Antibody recognition of a bacterial cupin domain

The target is an (S)-ureidoglycine aminohydrolase cupin domain-containing protein from Pseudomonadota: MTIQKFADVTTAELPSLDLPGIDALMKDFATQGTSGAPITFGMFRMSSGEPLAYDYEFDEYKLVLEGEIDVKDESGTTTTFTTGDVIQFAKGDKVVFSSASTGLAFYVAQR

The starting binder is an antibody Fv: VH: QVQLVQSGAEVKKPGASVKVSCETSGYDDTYLNFSWVRQAPGHGLEWMGWIGVYSGRTNYAQKLQGRVTMTTDTSTSTAYMELRSLRSDDTAVYYCARLDTSLFSLAYWGQGTLVTVSS VL: DIQMTQSPSSVSASVGDRVTITCRASQGNDMGIAWFQHKPGKAPKLLIYAASRLQSGVPSRFSGSGSGTDFTLTISSLQPEDFATYYCQQLLNSLFTFGQGTRLEIK

Predicted complex (target, then binder):
């Protein structure tokens, strides 16, 4: 096991997902673990524009570091998450991301 | 199950306009993204543009800029593509397709609409 | 400008053959590419997304591989219904770009 530093991830420039009309930036920084139990961390920014629908095939946590991220679940309920909030996603979840402005989150996913 | 149903075939003269409709079902209107893709006889698939339903943003293929307009009507869950100043090389089958953002792909397609432009 | 180049432009094959089609993107992306099957008179059908993920309802004889700029579609044992034109497609910079197509014909 080797301790490794990933510096300045909260201020790193993030590539666009390049989805039409959707202002979402994301980068996976590292994956570790075996193929049966990999863990990946990264950064995600959701801004105003077309919403981003996503079907989860893995478990994930997001921690909101700045701004706001709205998440609509299958019931049609939208919850707003702001700085310091954690969002839990489970395999099989179908969600829609949006933001009235912009929100930045750190995530860790089992993938 | 997502379904896209397009309007019927059209025959037009050069210089006219055509407006093709694409009615969709089976998903939430607030995040729909429609692309239009055409195929002329003997040619491959050509992407024409997309429209985002929520924001109304559009992006058209540079070749078609100025001749194409894409719109939506959320009350009827219908997307429209209008192509103006038709030429004979606009003869093609026109498809609407919907982006599935989980797949990063055009996963759902309409049946196609044949537009024939002839003198 | 993004370009997708498929190889070969056409291939003749028999039922039961293994067929490989390649696609090279002029610019890579992290999301991979999609593969479509297109038959005359029908809508294009999504086979593979994210380079290697099989779309629901697509037979397992179809598989995809590759990353960066180089991608491959493989049909492990060709069936009569597989004779069609195949397209790779990339979504990058908010643009969809199709390859020129590969026509798979009966030998």
């Amino acid at each position: 096991m080797t301790i490794q530093k990933f510096a300045d991830v909260t201020t790193a420039e993030l590539p666009s997902l390049d989805l039409p009309g959707i202002d979402a930036l994301m980068k996976d920084f590292a994956t570790q673990g075996t193929s049966g139990a990999p863990i990946t961390f990264g950064m995600f920014r959701m801004s105003s524009g077309e919403p981003l629908a996503y079907d989860y095939e893995f478990d994930e946590y997001k921690l909101v570091l700045e701004g706001e991220i709205d998440v609509k679940d299958e019931s049609g309920t939208t919850t707003t998450f702001t700085t310091g909030d954690v969002i839990q996603f489970a395999k099989g979840d179908k969600v829609v991301f949006s933001s009235a402005s912009t929100g930045l989150a750190f995530y860790v996913a089992q993938r | 199950q997502v379904q896209l149903v397009q309007s019927g075939a059209e025959v037009k003269k050069p210089g006219a306009s055509v407006k093709v409709s694409c009615e969709t079902s089976g998903y939430d209107d607030t995040y729909l993204n429609f692309s239009w893709v055409r195929q002329a006889p003997g040619h491959g698939l050509e992407w024409m543009g997309w429209i985002g339903v929520y924001s109304g943003r559009t992006n058209y293929a540079q070749k078609l800029q100025g001749r194409v307009t894409m719109t939506t009507d959320t009350s009827t869950s219908t997307a429209y593509m209008e192509l103006r100043s038709l030429r004979s090389d606009d003869t093609a089958v026109y498809y609407c397709a919907r982006l599935d953002t989980s797949l990063f792909s055009l996963a759902y397609w309409g049946q196609g609409t044949l537009v024939t432009v002839s003198s | 400008d993004i370009q997708m180049t498929q190889s070969p432009s056409s291939v003749s094959a028999s039922v039961g053959d293994r067929v490989t089609i390649t696609c090279r993107a002029s610019q890579g992306n992290d999301m991979g590419i999609a593969w479509f099957q297109h038959k005359p008179g029908k809508a294009p059908k999504l086979l593979i997304y994210a380079a290697s993920r099989l779309q629901s309802g697509v037979p397992s004889r179809f598989s995809g591989s590759g990353s960066g700029t180089d991608f491959t579609l493989t049909i492990s044992s060709l069936q009569p219904e597989d004779f069609a034109t195949y397209y790779c497609q990339q979504l990058l910079n908010s643009l969809f770009t199709f390859g020129q197509g590969t026509r798979l014909e009966i030998k």

Binder residues carry H: for the heavy chain or L: for the light chain, and target residues have no prefix. Numbering runs sequentially along each chain and follows no antibody scheme. All structures are computer models, and every effect on binding is predicted from them rather than measured.

The site combines a target loop, Leu17 to Gly21, with a neighbouring stretch from Glu50 to Asp55. In the starting complex, H:Trp50, H:Leu99, L:Leu91 and L:Phe96 gather around Pro20, while H:Phe104 covers Leu17 and Leu19. In CDR-H2, H:Tyr54 and H:Ser55 form hydrogen bonds with Glu50. In CDR-H3, H:Thr101 and H:Ser102 bond to the backbone of Ala53 and Asp55, respectively. Each mutant is made from and compared with the current lead, initially this starting design.

With H:D28E, predicted binding is essentially unchanged. The substitution lengthens an acidic side chain in CDR-H1 by one methylene group. Neither aspartate nor glutamate keeps a lasting contact with the target, so the extra reach appears to go unused, and H:Asp28 stays.

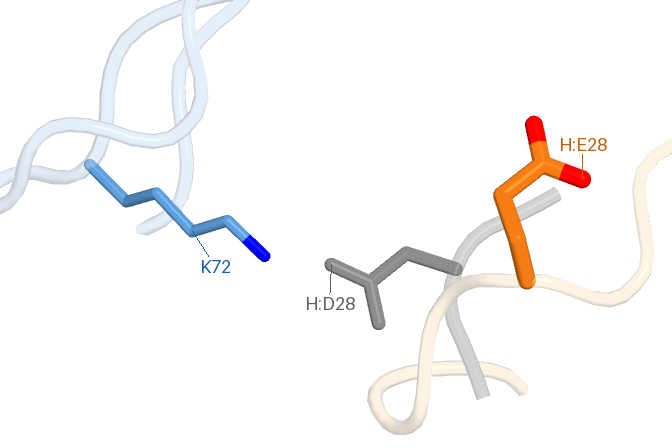
H:D28E is shown with target Lys72, with the old side chain in gray, the new one in orange and the target residue in blue. Each close-up shows one of several predicted models, with close polar atoms joined by dashes; the text counts only contacts that most of the models share.

L:L91A is predicted to diminish binding. The leucine in CDR-L3 rests against Leu19 and Pro20, whereas the alanine mutant cannot be placed reliably on the target. A methyl group is probably too small to fill the space beside the loop, although the uncertain structure cannot confirm this. The leucine is retained.

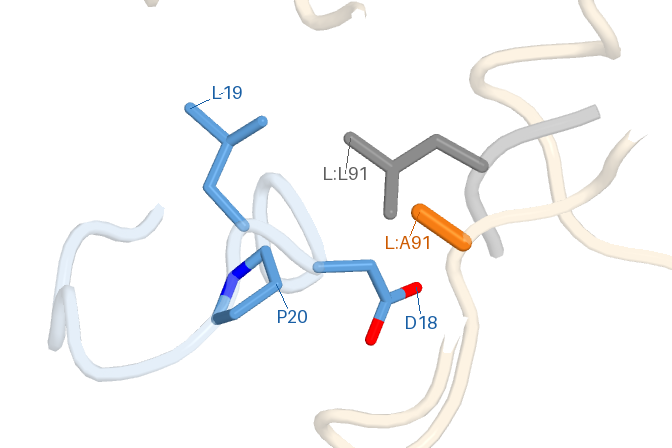
L:L91A is shown with target Asp18, Leu19 and Pro20.

The double mutant H:Y31M/H:N33E has lower predicted affinity and is set aside. Of the original CDR-H1 residues, H:Tyr31 has no persistent partner and H:Asn33 only grazes Pro20. Neither replacement engages the target steadily, though L:Ser94 gains a hydrogen bond to Asp18. An unpaired carboxylate near the proline could be costly, but the effects of the two substitutions cannot be separated.

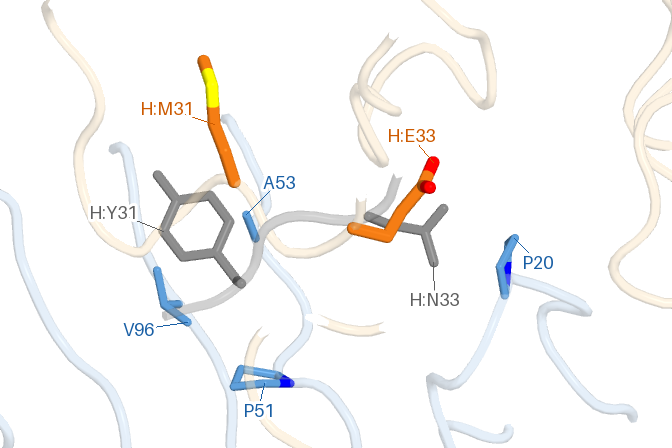
H:Y31M/H:N33E appears with target Pro20, Pro51, Ala53 and Val96.

H:F104V leaves predicted binding about the same. In CDR-H3, valine keeps the contact with Leu19 but does not reach Leu17 as phenylalanine does. Contacts of H:Thr101 with Leu52 and of L:Leu91 with Leu19 also disappear. These losses do not show in the outcome, which suggests that a smaller hydrophobic group suffices here. The current lead keeps phenylalanine.

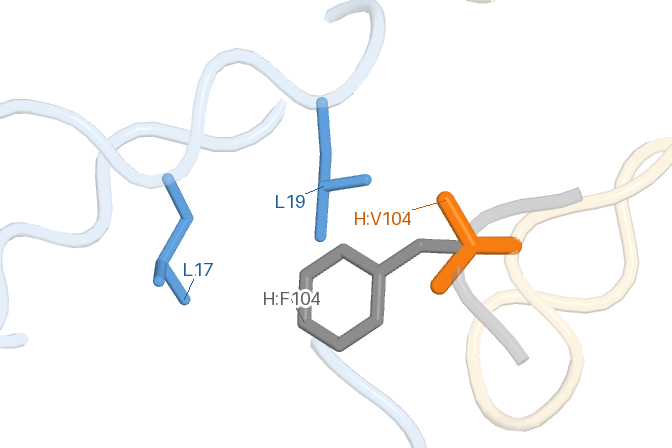
H:F104V is drawn with target Leu17 and Leu19.

For H:W50L, predicted affinity is far lower. The tryptophan in CDR-H2 lies against Pro20 and Gly21, and with leucine the modelling finds no dependable arrangement of the complex. A broad, flat indole suits both a proline ring and the exposed backbone of glycine. Leucine is also hydrophobic but presumably cannot supply that surface, and tryptophan stays.

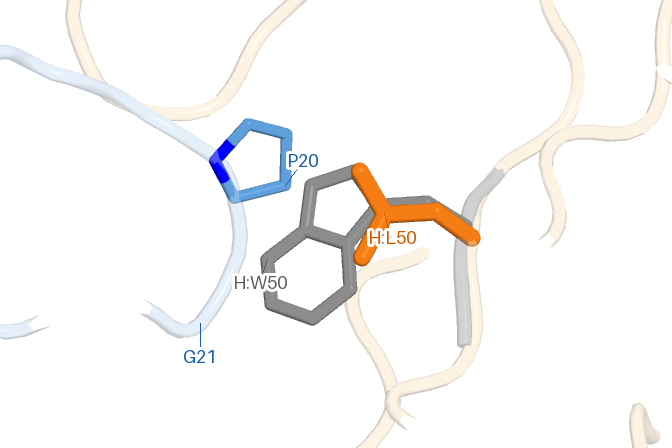
H:W50L is laid onto the earlier design's pose, with target Pro20 and Gly21.

Predicted binding is greatly reduced by L:L91H. As with alanine, the leucine's contacts with Leu19 and Pro20 give way to a complex of uncertain geometry. The rigid imidazole may fit poorly in a space that accepts a branched side chain. Together, the two mutants suggest a position sensitive to size and shape, and neither is carried forward.

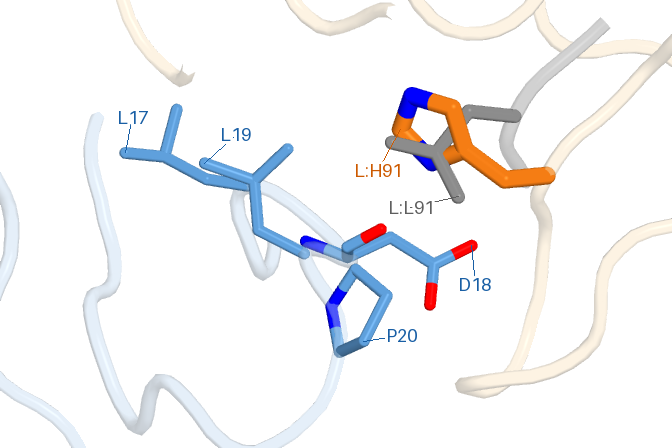
L:L91H is shown with target Leu17, Asp18, Leu19 and Pro20.

L:M31P makes no appreciable difference to predicted affinity. The methionine in CDR-L1 only brushes Leu17, and proline has no regular contact. Little is given up, and the loop seems to tolerate proline's restricted backbone. The starting design remains the current lead.

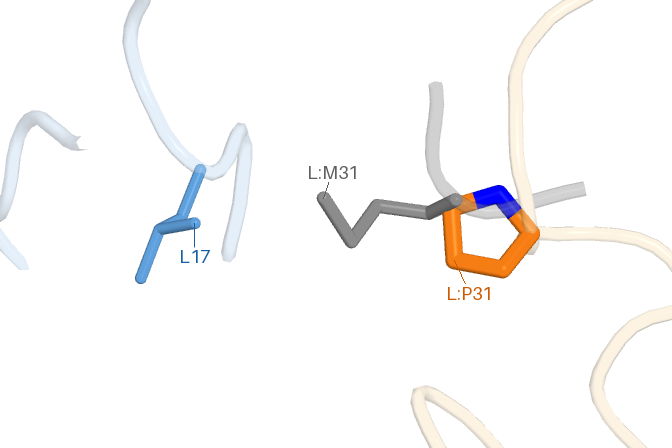
L:M31P appears with target Leu17.

Predicted binding is effectively unchanged with H:V53N. Valine at this CDR-H2 position makes marginal contact with Glu50, while asparagine forms a backbone hydrogen bond to it. The new bond may simply replace one made to water, leaving little net gain. The substitution is not kept.

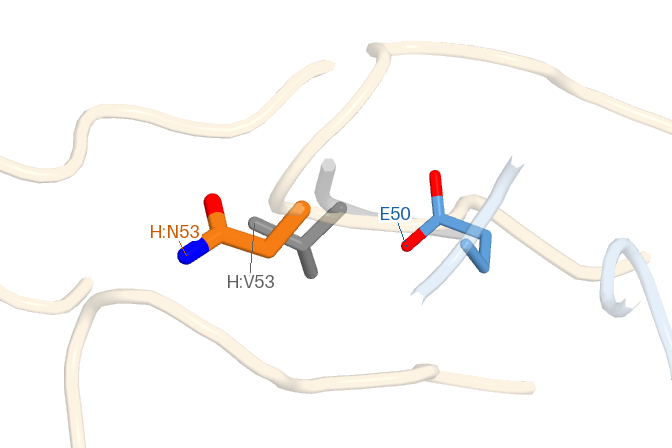
H:V53N is drawn with target Glu50.

H:N33I/L:L91N is predicted to boost binding and becomes the current lead. Where H:Asn33 only grazes Pro20, isoleucine presses against Ile22 and Glu50. L:Asn91 gives up the leucine's contact with Leu19 but stays against Pro20, touches Asp18 and forms a hydrogen bond to the Asp18 backbone. Elsewhere, L:Asp30 meets Pro15 and L:Met31 settles on Leu17, while H:Leu99 loses Pro20.

Asparagine branches at the same atom as leucine, so it may fit where alanine and histidine do not, while offering an amide to the target backbone. Isoleucine adds nonpolar surface near the same loop. Neither substitution is tested alone, so the gain belongs to the pair.

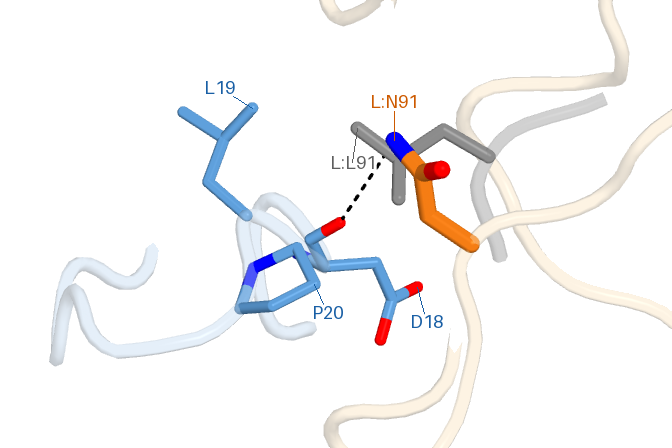
L:L91N is shown with target Asp18, Leu19 and Pro20.

With H:L99M, predicted binding is reduced. Leucine at this CDR-H3 position now contacts Leu19, and methionine reaches both Leu19 and Pro20, so the contacts alone do not explain the decline. One possibility is the cost of holding a more flexible side chain still. Leucine is retained.

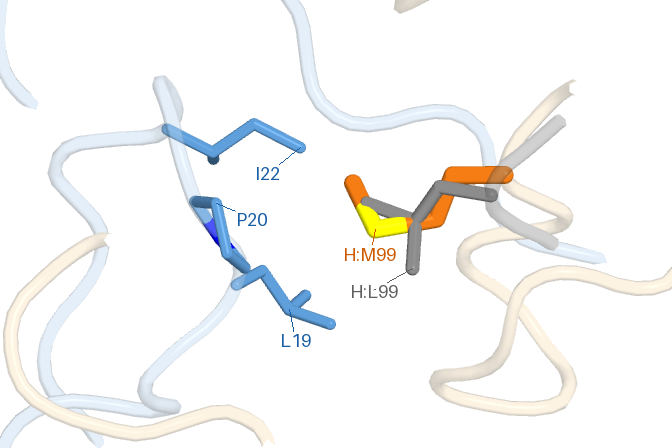
H:L99M appears with target Leu19, Pro20 and Ile22.

H:I33M sharply lowers predicted affinity. Methionine touches Pro20 in place of Ile22 and Glu50, and the changes extend to the light chain. L:Asp30 loses Pro15, L:Met31 loses Leu17 and L:Asn91 loses its bond to the Asp18 backbone, although L:Asn29 now meets and hydrogen bonds to Asp18. The longer, unbranched side chain may shift how the target loop sits between the two chains. H:Ile33 stays.

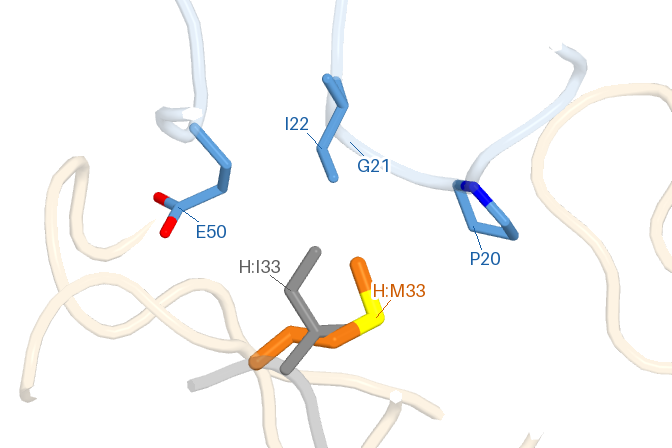
H:I33M is drawn with target Pro20, Gly21, Ile22 and Glu50.

With H:G52I, predicted binding is greatly improved, and this mutant becomes the current lead. Glycine in CDR-H2 scarcely reaches Glu50, whereas isoleucine lies against both Glu50 and Pro20, probably filling a gap between the two parts of the site. Its neighbours adjust: H:Ile33 exchanges Ile22 and Glu50 for Pro20, and H:Trp50 lets go of Gly21. L:Asn29 gains a hydrogen bond to Asp18, and L:Arg53 a salt bridge with target Asp28. The gain follows from a single substitution, though some of it may come through these rearrangements.

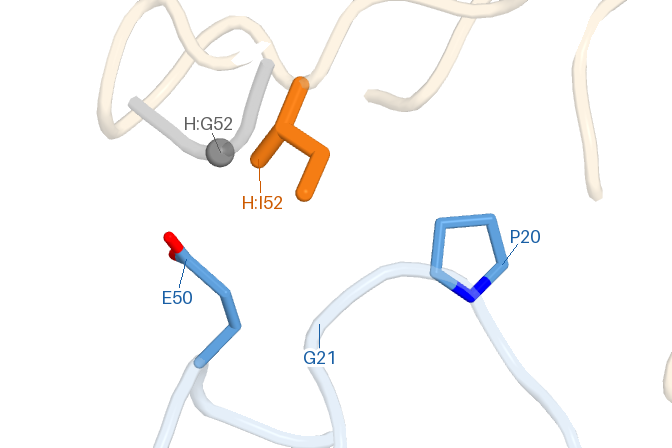
H:G52I is shown with target Pro20, Gly21 and Glu50.

H:S102G is predicted to diminish binding severely. The serine in CDR-H3 sits against target Tyr54 and hydrogen bonds to the backbone of Asp55, while glycine keeps only a faint contact with that tyrosine. The missing bond and a more flexible loop may both contribute. Serine is kept.

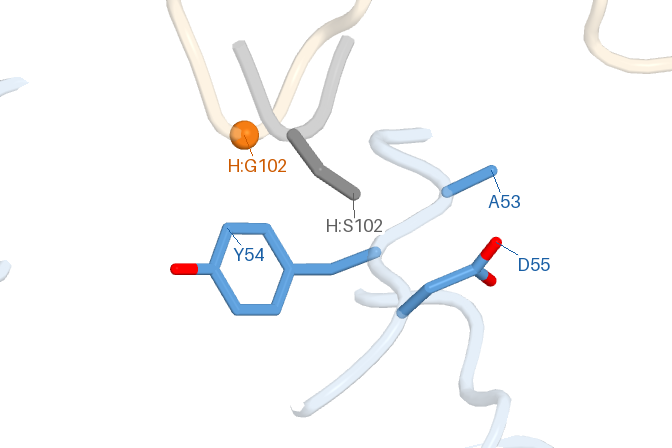
H:S102G appears with target Ala53, Tyr54 and Asp55.

For H:Y54I, predicted affinity is about the same. The CDR-H2 tyrosine leans on Pro51, whereas isoleucine merely skims Glu50. This pairing of an aromatic ring with a proline therefore seems dispensable, unlike that of H:Trp50 with Pro20. The current lead keeps its tyrosine.

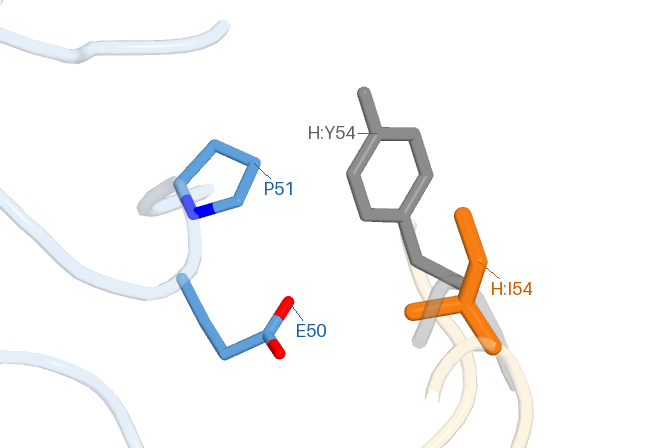
H:Y54I is drawn with target Glu50 and Pro51.

L:N29R leaves predicted binding largely unchanged. Asparagine in CDR-L1 hydrogen bonds to Asp18, while arginine has only glancing contacts with Pro15, Ser16 and Asp18. No salt bridge forms despite the opposite charges, perhaps because the long side chain remains mostly in water. The substitution is not adopted.

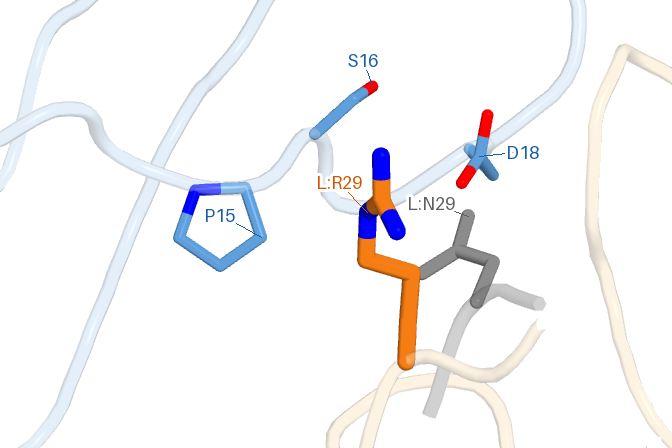
L:N29R is shown with target Pro15, Ser16 and Asp18.

H:D29F gives higher predicted affinity and is carried forward. Neither residue at this CDR-H1 position holds a contact with the target. The only new interaction places H:Asp100 near Asp55, a pairing of like charges that should be unfavourable, so the contacts do not account for the gain. Phenylalanine may help support the conformation of its own loop, but this is conjecture.

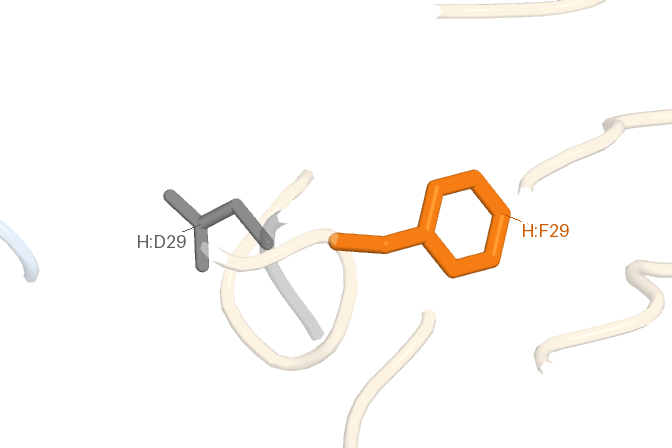
H:D29F is shown with no target residue close enough to be drawn.

The best design overall is H:D29F/H:N33I/H:G52I/L:L91N, with a confidently modelled interface and a predicted affinity far higher than that of the start. Its sequence is: VH: QVQLVQSGAEVKKPGASVKVSCETSGYDFTYLIFSWVRQAPGHGLEWMGWIIVYSGRTNYAQKLQGRVTMTTDTSTSTAYMELRSLRSDDTAVYYCARLDTSLFSLAYWGQGTLVTVSS VL: DIQMTQSPSSVSASVGDRVTITCRASQGNDMGIAWFQHKPGKAPKLLIYAASRLQSGVPSRFSGSGSGTDFTLTISSLQPEDFATYYCQQNLNSLFTFGQGTRLEIK

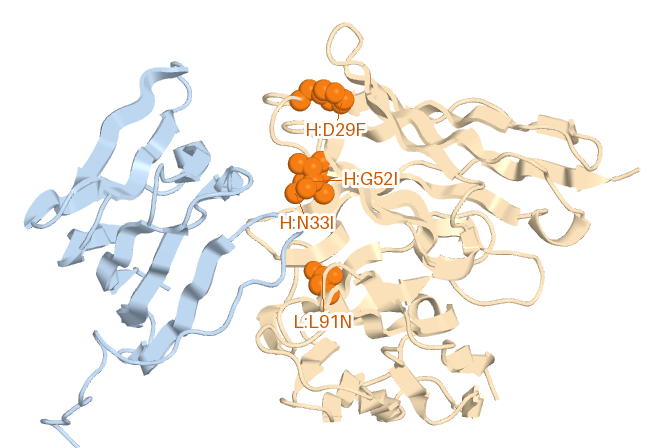
The whole final complex shows the target in pale blue, the binder in pale orange and the side chains that differ from the start as orange spheres.

Against this target, the predictions favor a closely fitted nonpolar enclosure for Pro20. In the final model it consists of H:Ile33, H:Trp50, H:Ile52, H:Leu99 and L:Phe96. The clearest preferences are a broad aromatic ring at H:50 and isoleucine over glycine at H:52, where the side chain also reaches Glu50. At H:33 and H:99, branched aliphatic residues fare better than methionine. L:91 appears to suit a medium-sized branched residue, either leucine or, alongside H:Ile33, asparagine, although the asparagine's contacts do not persist in the final model.

Along the neighbouring strand, the predictions favor the small polar serine at H:102, which ends up against target Tyr54 and Asp55 without its earlier hydrogen bond. H:Thr101 bonds to the Ala53 backbone, H:Ser55 and H:Arg57 engage Glu50, and H:Tyr31 now reaches Pro51, Val96 and Lys72, but none of these is tested on its own. Outside the contact surface, phenylalanine is preferred to aspartate at H:29, while H:28, H:53, H:54, H:104, L:29 and L:31 each tolerate the one replacement tried.

The changes to avoid, by these predictions, are shrinking H:Trp50, removing the side chain of H:Ser102, placing alanine or histidine at L:91, and putting methionine at H:33 or H:99. An added contact does not by itself raise predicted affinity, and the shape of the side chains around Pro20 appears to matter more.